Scientist: A tyrosine juts from a helix of our target, the flagellar FliJ protein from Bacillaceae, and the third helix of a 94-residue minibinder lies against it.

The target sequence is: MKFTYKFEKVLEIREKEKQEAIVSYQKSVDQFSKVAEKLYHLLKQKEIFEADQQEKIQEGISIQAIQLNQYYLSKLNREIDQCQKEVIIARTNMQREEKQLLEKNIEVKKLEILKEKEFERFLQFLNDEDGKMTDEISMQIVAREKTV

The starting binder is: SSRERVDRLRDDLFQIVRSAKKLIKELPDPEQRREFRRYLKERARESLSAIEEAAEEGLSSDRARVVEDLIYLIFRPFETRVRLQREEERRRRR

A model of the two together, with the target as the first chain:
């Protein structure tokens, strides 16, 4: 007699959904790391450029060079602003993916607990049937001995 | 100051590594414990190397906040993975 769990196919589907959520969560973490590293490099690039400009101003620099440098800084600041927005979006998405992963894990756990309870009931049924079979054999043995 | 920011990042990294080690000890499979300890050590070494480079060059408050975020990402997804691994190991033993 074989144990079969009524919701085994549902459990398999929920386990697959959990594995997909793990992959999706990891991708969202990788995306956050990517945009955060981009922001770090842009900020460093700006800080290096500003330090170089301060040194050149103290040594003497033309007005035309100042204007070109200000244009470059304006462009770099726009890139930094955009990247900061991307970091916010990536962080929000990572938090959403983590919540979804934990919810999928709970769904799997609920079905696993039910499966454990059904398995324990199945084992108890088998033990009861073994006892019934043993009792029937013993009664047949006693009945035969009395006729002879 | 830059020095104070670098010191704070070192302390944060140390606390994160300590907390992660405690979580790894809760894993039942010795081979999984060794694997997660190896990953934690490698990521911690990389973070410390970046912090030490910043200490020599100076670290602005803007860049320090980014580094802090990246350091905390060592712990959050790693903690989630450790918890899920404990539950998967329980299922396999049945």
């Amino acid at each position: 007699m074989k144990f079969t769990y009524k919701f085994e196919k549902v459990l398999e589907i929920r386990e697959k959904e959990k594995q997909e959520a793990i992959v999706s969560y990891q991708k969202s973490v990788d995306q956050f790391s990517k945009v955060a590293e981009k922001l770090y490099h842009l900020l460093k690039q700006k800080e290096i450029f500003e330090a170089d400009q301060q040194e050149k101003i103290q040594e003497g620099i033309s007005i035309q060079a100042i204007q070109l440098n200000q244009y470059y800084l304006s462009k770099l600041n726009r890139e930094i602003d955009q990247c900061q927005k991307e970091v916010i979006i990536a962080r929000t998405n990572m938090q959403r993916e983590e919540k979804q992963l934990l919810e999928k894990n709970i769904e799997v756990k609920k079905l696993e607990i039910l499966k454990e309870k059904e398995f324990e009931r199945f084992l108890q049924f088998l033990n009861d049937e073994d006892g019934k079979m043993t009792d029937e054999i013993s009664m047949q043995i006693v009945a035969r001995e009395k006729t002879v | 100051s830059s020095r104070e920011r670098v010191d704070r990042l070192r302390d944060d990294l140390f606390q994160i590594v300590r907390s992660a080690k405690k979580l790894i000890k809760e894993l039942p499979d010795p081979e999984q414990r060794r694997e997660f300890r190896r990953y934690l050590k490698e990521r911690a070494r990389e973070s410390l190397s970046a912090i030490e480079e910043a200490a020599e060059e100076g670290l602005s408050s803007d860049r320090a906040r980014v580094v802090e975020d990246l350091i905390y990402l060592i712990f959050r997804p790693f903690e989630t993975r450790v918890r899920l691994q404990r539950e998967e190991e329980r299922r396999r033993r049945r």

How is an edit judged?

Colleague: Each trial is compared with the parent, the best design so far. All structures and binding changes are computed, with nothing measured at the bench.

Scientist: Does R63→L in the binder reduce binding to the target?

Colleague: Yes, predicted binding falls sharply. On the binder's third helix, R63 lies against target Y40, L43, K44 and E47, with a hydrogen bond to Y40 and a salt bridge to E47. Leucine can form neither bond, but this variant cannot be placed reliably on the target, so its contacts are unknown.

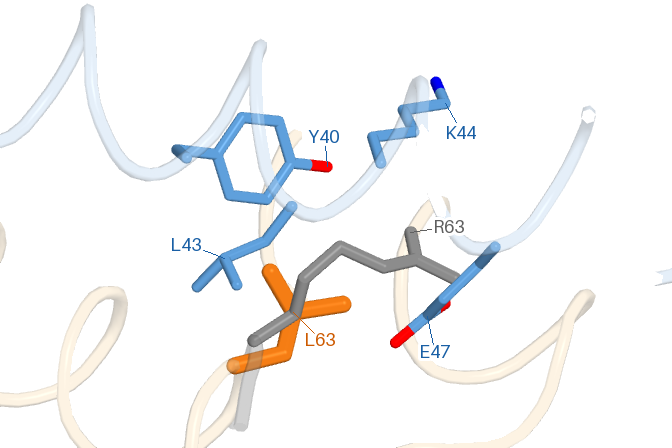
Binder edit R63→L, with the old side chain gray, the new one orange, and target Y40, L43, K44 and E47 blue. Dashes in these pictures mark polar contacts in a single prediction; the text counts only contacts that most of the models share.

Scientist: If V66→R were the only difference from the parent, would binding remain the same?

Colleague: No, it is predicted to decrease greatly. One turn along the helix, V66 rests on target A36, L39 and Y40. Arginine keeps L39 and Y40 but trades A36 for L43. A long, charged side chain probably fits poorly on this close, largely nonpolar patch.

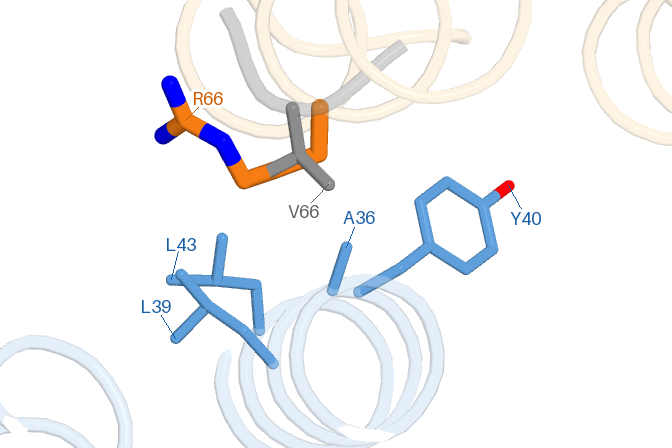
Binder edit V66→R beside target A36, L39, Y40 and L43.

Scientist: Suppose D62→Y were introduced into the binder. What would happen?

Colleague: Modelled binding would weaken a great deal. Both side chains touch target L43 from near the start of the third helix. Elsewhere, binder E53 gains a hydrogen bond to target Y40, while binder E46 approaches target E37, another negative charge. The bulky ring may shift how the binder sits.

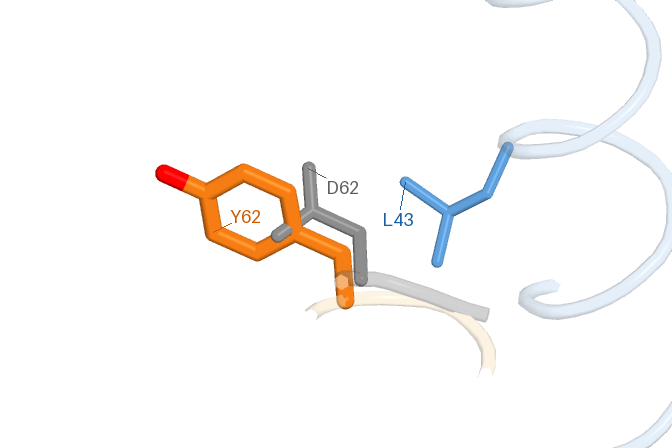
Binder edit D62→Y next to target L43.

Scientist: Does L84→F reduce binding?

Colleague: Yes, it reduces predicted binding. Farther along the third helix, L84 meets target L101 and N105. Phenylalanine keeps both and reaches target K18 and I22. Binder E53 also gains contact with target Y40 and K44, but binder E46 again nears target E37. Touching more of the target need not mean fitting it better.

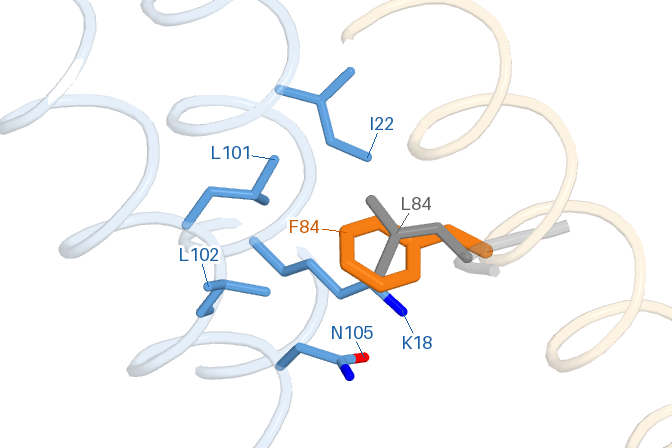
Binder edit L84→F among target K18, I22, L101, L102 and N105.

Scientist: With R90→F as the only difference, would binding stay the same?

Colleague: No, it is expected to decrease. Neither side chain makes lasting contact with the target from this spot late in the third helix, so the contacts don't explain the loss.

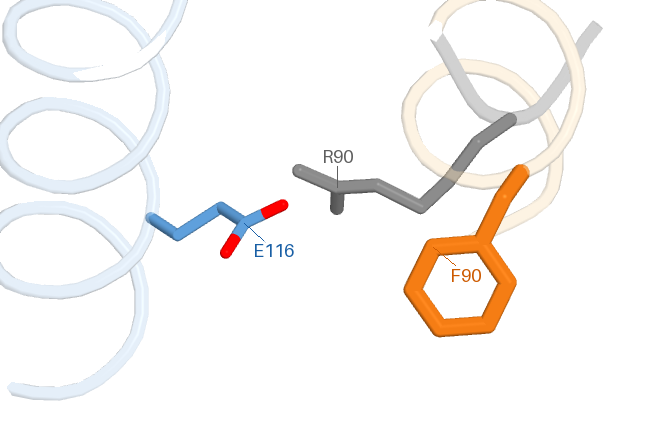
Binder edit R90→F, shown with target E116.

Scientist: Suppose the binder carried R91→K. What would happen?

Colleague: Probably little change at all, by the prediction. Binder R91 forms salt bridges with target E15 and E112, and lysine holds on to E112 alone. A positive charge there may be enough. The starting design remains the parent.

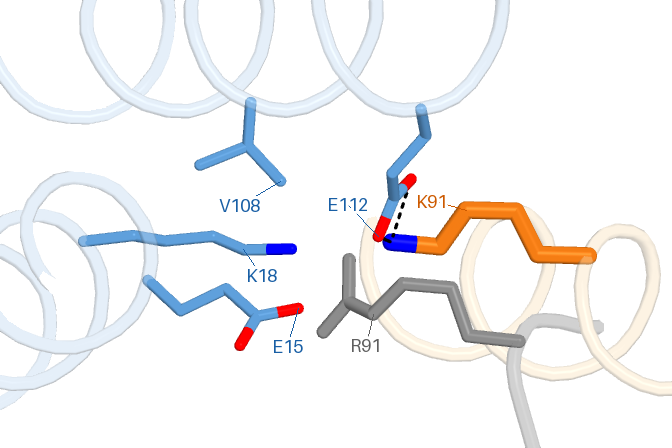
Binder edit R91→K with target E15, K18, V108 and E112.

Scientist: Does R63→E reduce binding?

Colleague: Yes, the predicted loss is large. Glutamate still touches target Y40 and L43 and forms a salt bridge with K44, which also gains a hydrogen bond from the backbone of binder G58. But arginine's hydrogen bond to target Y40 is gone, and its salt bridge to E47 gives way to neighbouring negative charges. Binder S60 loses its hydrogen bond to E47 too. Repulsion plausibly contributes.

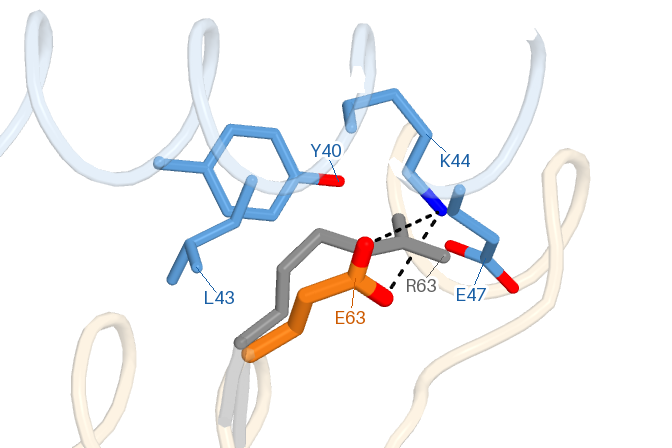
Binder edit R63→E beside target Y40, L43, K44 and E47.

Scientist: If L73→T were the only difference, would binding remain the same?

Colleague: No, computed binding would decrease. Midway along the third helix, L73 sits against target F32 and M94, and so does threonine. Its hydroxyl may suit these nonpolar partners poorly, and branching next to the backbone tends to be unfavorable in a helix.

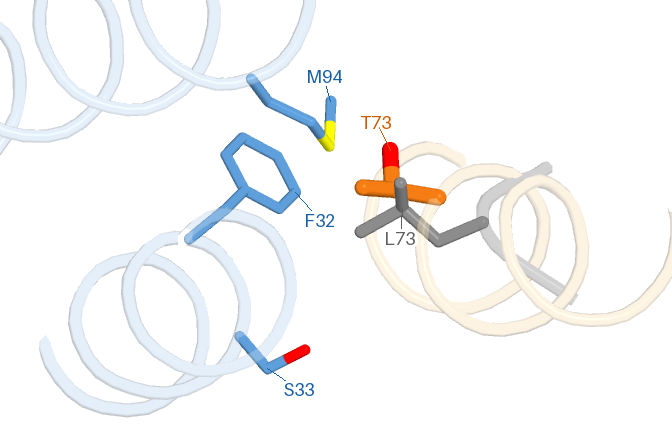
Binder edit L73→T facing target F32, S33 and M94.

Scientist: Suppose D62→S were introduced. What would happen to binding?

Colleague: Little change is predicted, so the parent stays. Aspartate leans on target L43, whereas serine only grazes L43 and E47. Elsewhere, binder R81 gains a hydrogen bond to target Q26. Taken with the tyrosine trial, this suggests that small size matters more here than charge.

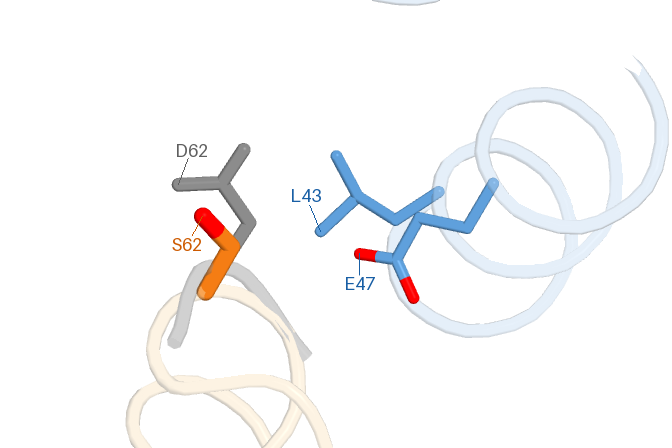
Binder edit D62→S near target L43 and E47.

Scientist: Does L73→A reduce binding?

Colleague: No, it increases predicted binding, and this design becomes the parent. Alanine meets target F32 and M94, just as leucine and threonine do, so the partners alone don't explain the difference. Being small, nonpolar and favorable in a helix, it may let the helices settle together without leucine's bulk or threonine's polar branch.

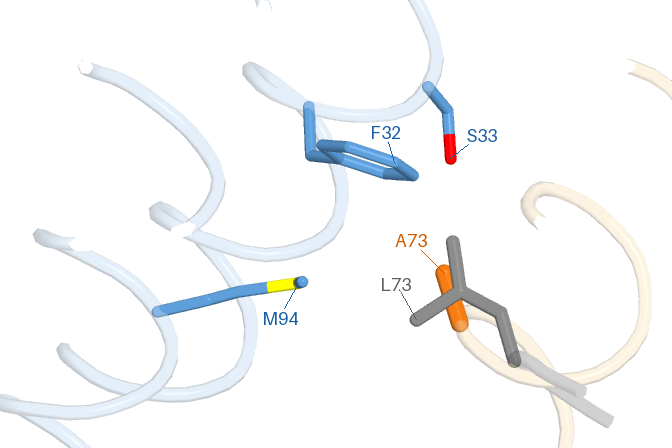
Binder edit L73→A facing target F32, S33 and M94.

Scientist: If R63→Q were the only difference from this new parent, would binding remain the same?

Colleague: No, it is predicted to drop steeply. Glutamine touches target L43 and hydrogen-bonds to E47, but gives up arginine's salt bridge and its contacts with Y40 and K44. Binder S60, V66 and L70 also lose touch with target E47, A36 and S33, respectively, which suggests that this whole stretch loosens.

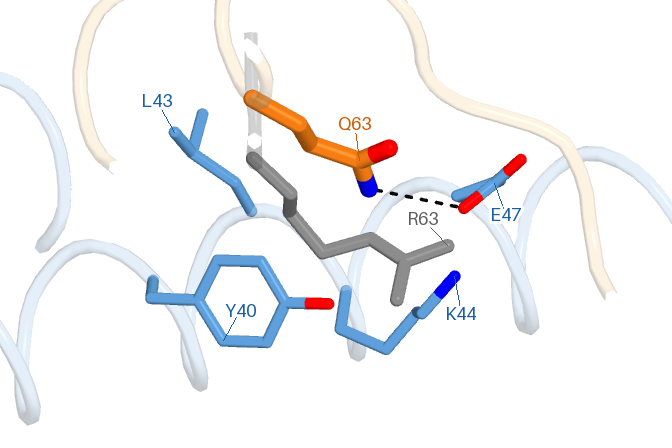
Binder edit R63→Q with target Y40, L43, K44 and E47.

Scientist: Suppose R63→L were introduced into this parent. What would happen?

Colleague: Predicted binding would hardly change, and the parent keeps arginine. Leucine lies against target Y40, L43 and K44 without arginine's polar bonds. Binder E57, S60 and V66 lose their respective links to target K44, E47 and A36, while binder A54, Y72 and R76 settle against target Y40, M94 and E98. Those gains may compensate. The same edit fares very badly in the starting design, so its cost appears to depend on what occupies binder position 73.

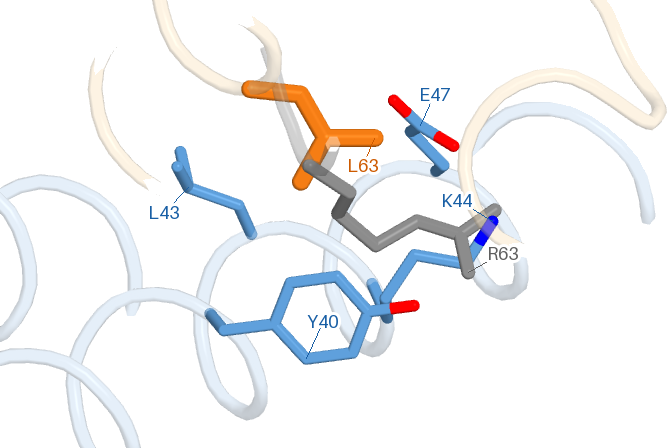
Binder edit R63→L beside target Y40, L43, K44 and E47.

Scientist: Does L59→Y reduce binding?

Colleague: Yes, modelled binding is much weaker. In the loop before the third helix, L59 just brushes target Y40, and tyrosine finds no stable partner. Binder A73 loses target M94 and binder E46 nears the like-charged target E37, although binder E53 gains contact with target Y40 and K44. Such scattered changes suggest that the loop helps position the helices.

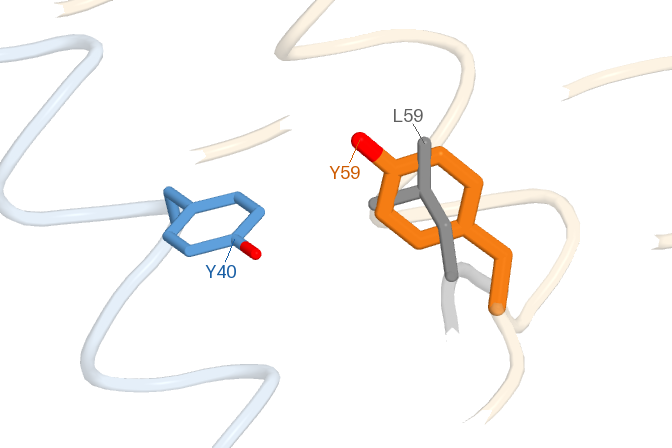
Binder edit L59→Y, shown with target Y40.

Scientist: With L70→V as the only difference, would binding stay the same?

Colleague: Yes, about the same in the prediction. L70, on the third helix, covers target S33, A36 and E37, while the shorter valine only skims F32, S33 and A36. Binder T80 loses target Y25, but binder R92 gains salt bridges to target E15 and E112, which may offset the lighter contact.

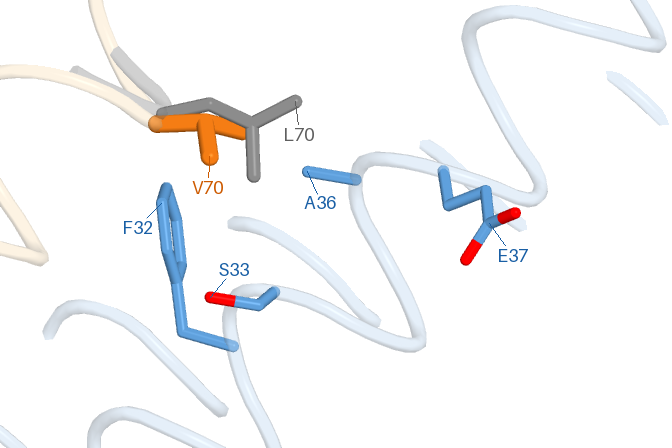
Binder edit L70→V opposite target F32, S33, A36 and E37.

Scientist: Suppose E57→F were introduced. What would happen to binding?

Colleague: Little change is expected. On the binder's second helix, E57 makes a hydrogen bond to target Y40 and a salt bridge with K44. Phenylalanine simply rests against K44, so those polar bonds seem replaceable.

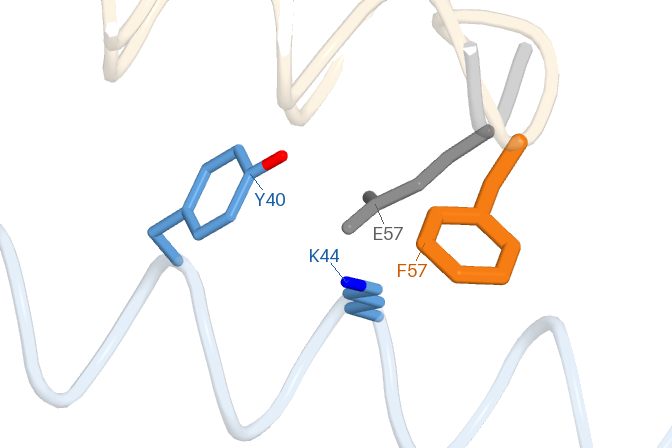
Binder edit E57→F near target Y40 and K44.

Scientist: Does R81→K reduce binding?

Colleague: No, predicted binding holds. From the third helix, arginine touches target I22, whereas lysine hydrogen-bonds to target Q26, and binder R76 gains close contact with target E98. It looks like an even exchange that preserves the charge. The parent still carries only L73→A.

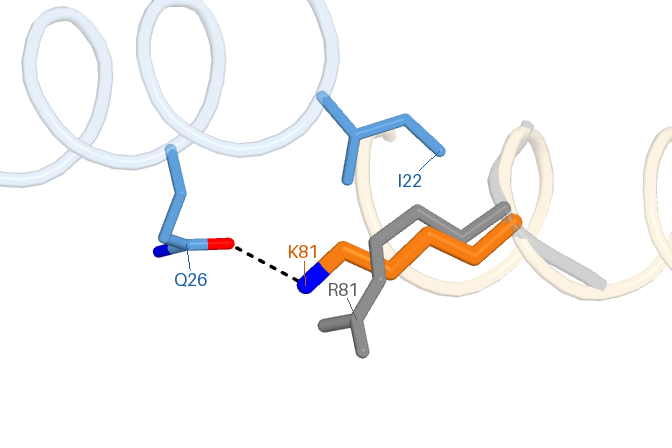
Binder edit R81→K with target I22 and Q26.

Scientist: If P77→F were the only difference from the parent, would binding remain the same?

Colleague: No, it is predicted to increase, and the edit is carried forward. P77 meets target Y25 and V29, and phenylalanine keeps both and adds Q26. On the second helix, binder Y39 now touches target Q26 and hydrogen-bonds to D30, though binder E57 loses its salt bridge to target K44. The ring may cover this patch better, and removing a proline may let the third helix form more regularly. The trial doesn't separate those effects.

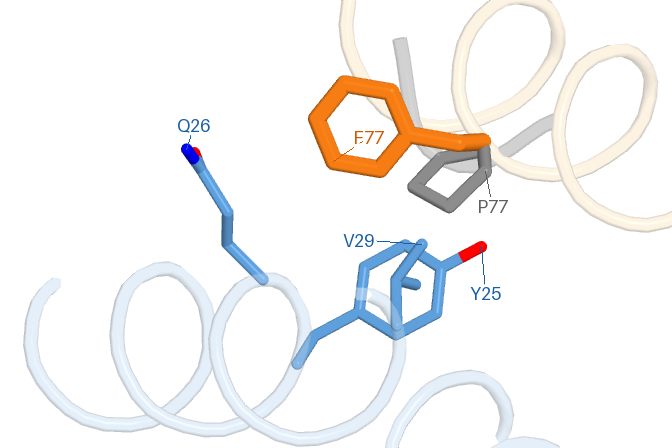
Binder edit P77→F beside target Y25, Q26 and V29.

Scientist: Suppose V66→F were introduced into that parent. What would happen?

Colleague: Computed binding would weaken severely. Valine's contacts with target A36, L39 and Y40 give way to contacts with L39 and L43. Binder E57 regains its salt bridge to target K44, but binder R43, D62 and L70 part from target S33, L43 and E37, respectively. Since arginine also fares badly here, bulk is the likely shared problem.

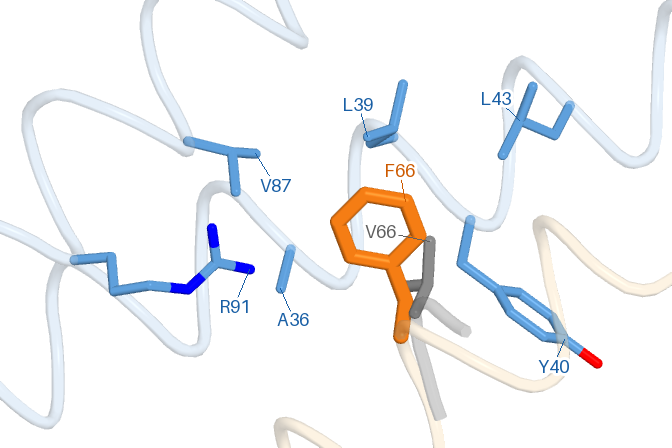
Binder edit V66→F among target A36, L39, Y40, L43, V87 and R91.

Scientist: Which design comes out best overall?

Colleague: The one carrying L73→A and P77→F. It is predicted to bind far better than the start, and its interface is modelled with confidence.

Its sequence is: SSRERVDRLRDDLFQIVRSAKKLIKELPDPEQRREFRRYLKERARESLSAIEEAAEEGLSSDRARVVEDLIYAIFRFFETRVRLQREEERRRRR

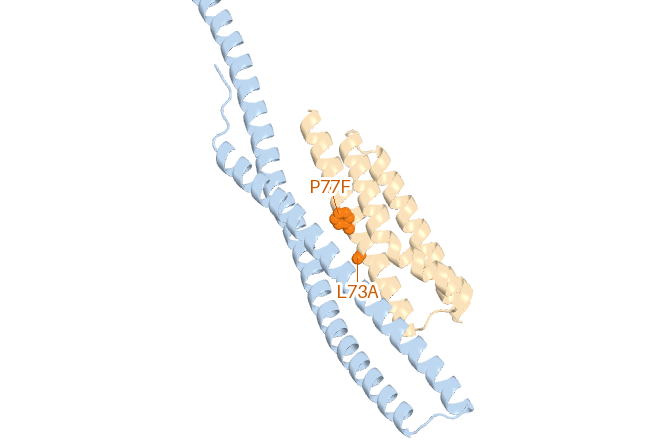
The whole final complex, with the target pale blue, the binder pale orange, and the side chains changed by L73→A and P77→F as orange spheres.

Scientist: So what does this target want from a binder?

Colleague: The predictions favor a long helix with side chains sized to each patch. That means compact valine at binder position 66 against target A36, L39 and Y40, alanine at 73 against target F32 and M94, and phenylalanine at 77 over target Y25, Q26 and V29. Binder position 84 prefers leucine to phenylalanine beside target L101 and N105, while 70 accepts leucine or valine.

Arginine is the dependable choice at binder position 63, joining target Y40 and E47, and leucine matches it only with A73 present. Salt bridges run alongside, from binder D69 to target R91 and binder R76 to target E98, though no trial tests them. There is some freedom at binder positions 57, 81 and 91, and at 62 if the residue stays small.

The predictions argue against glutamate or glutamine at binder position 63, threonine at 73, bulky side chains at 62 or 66, and the aromatic replacements tried at 59, 84 and 90.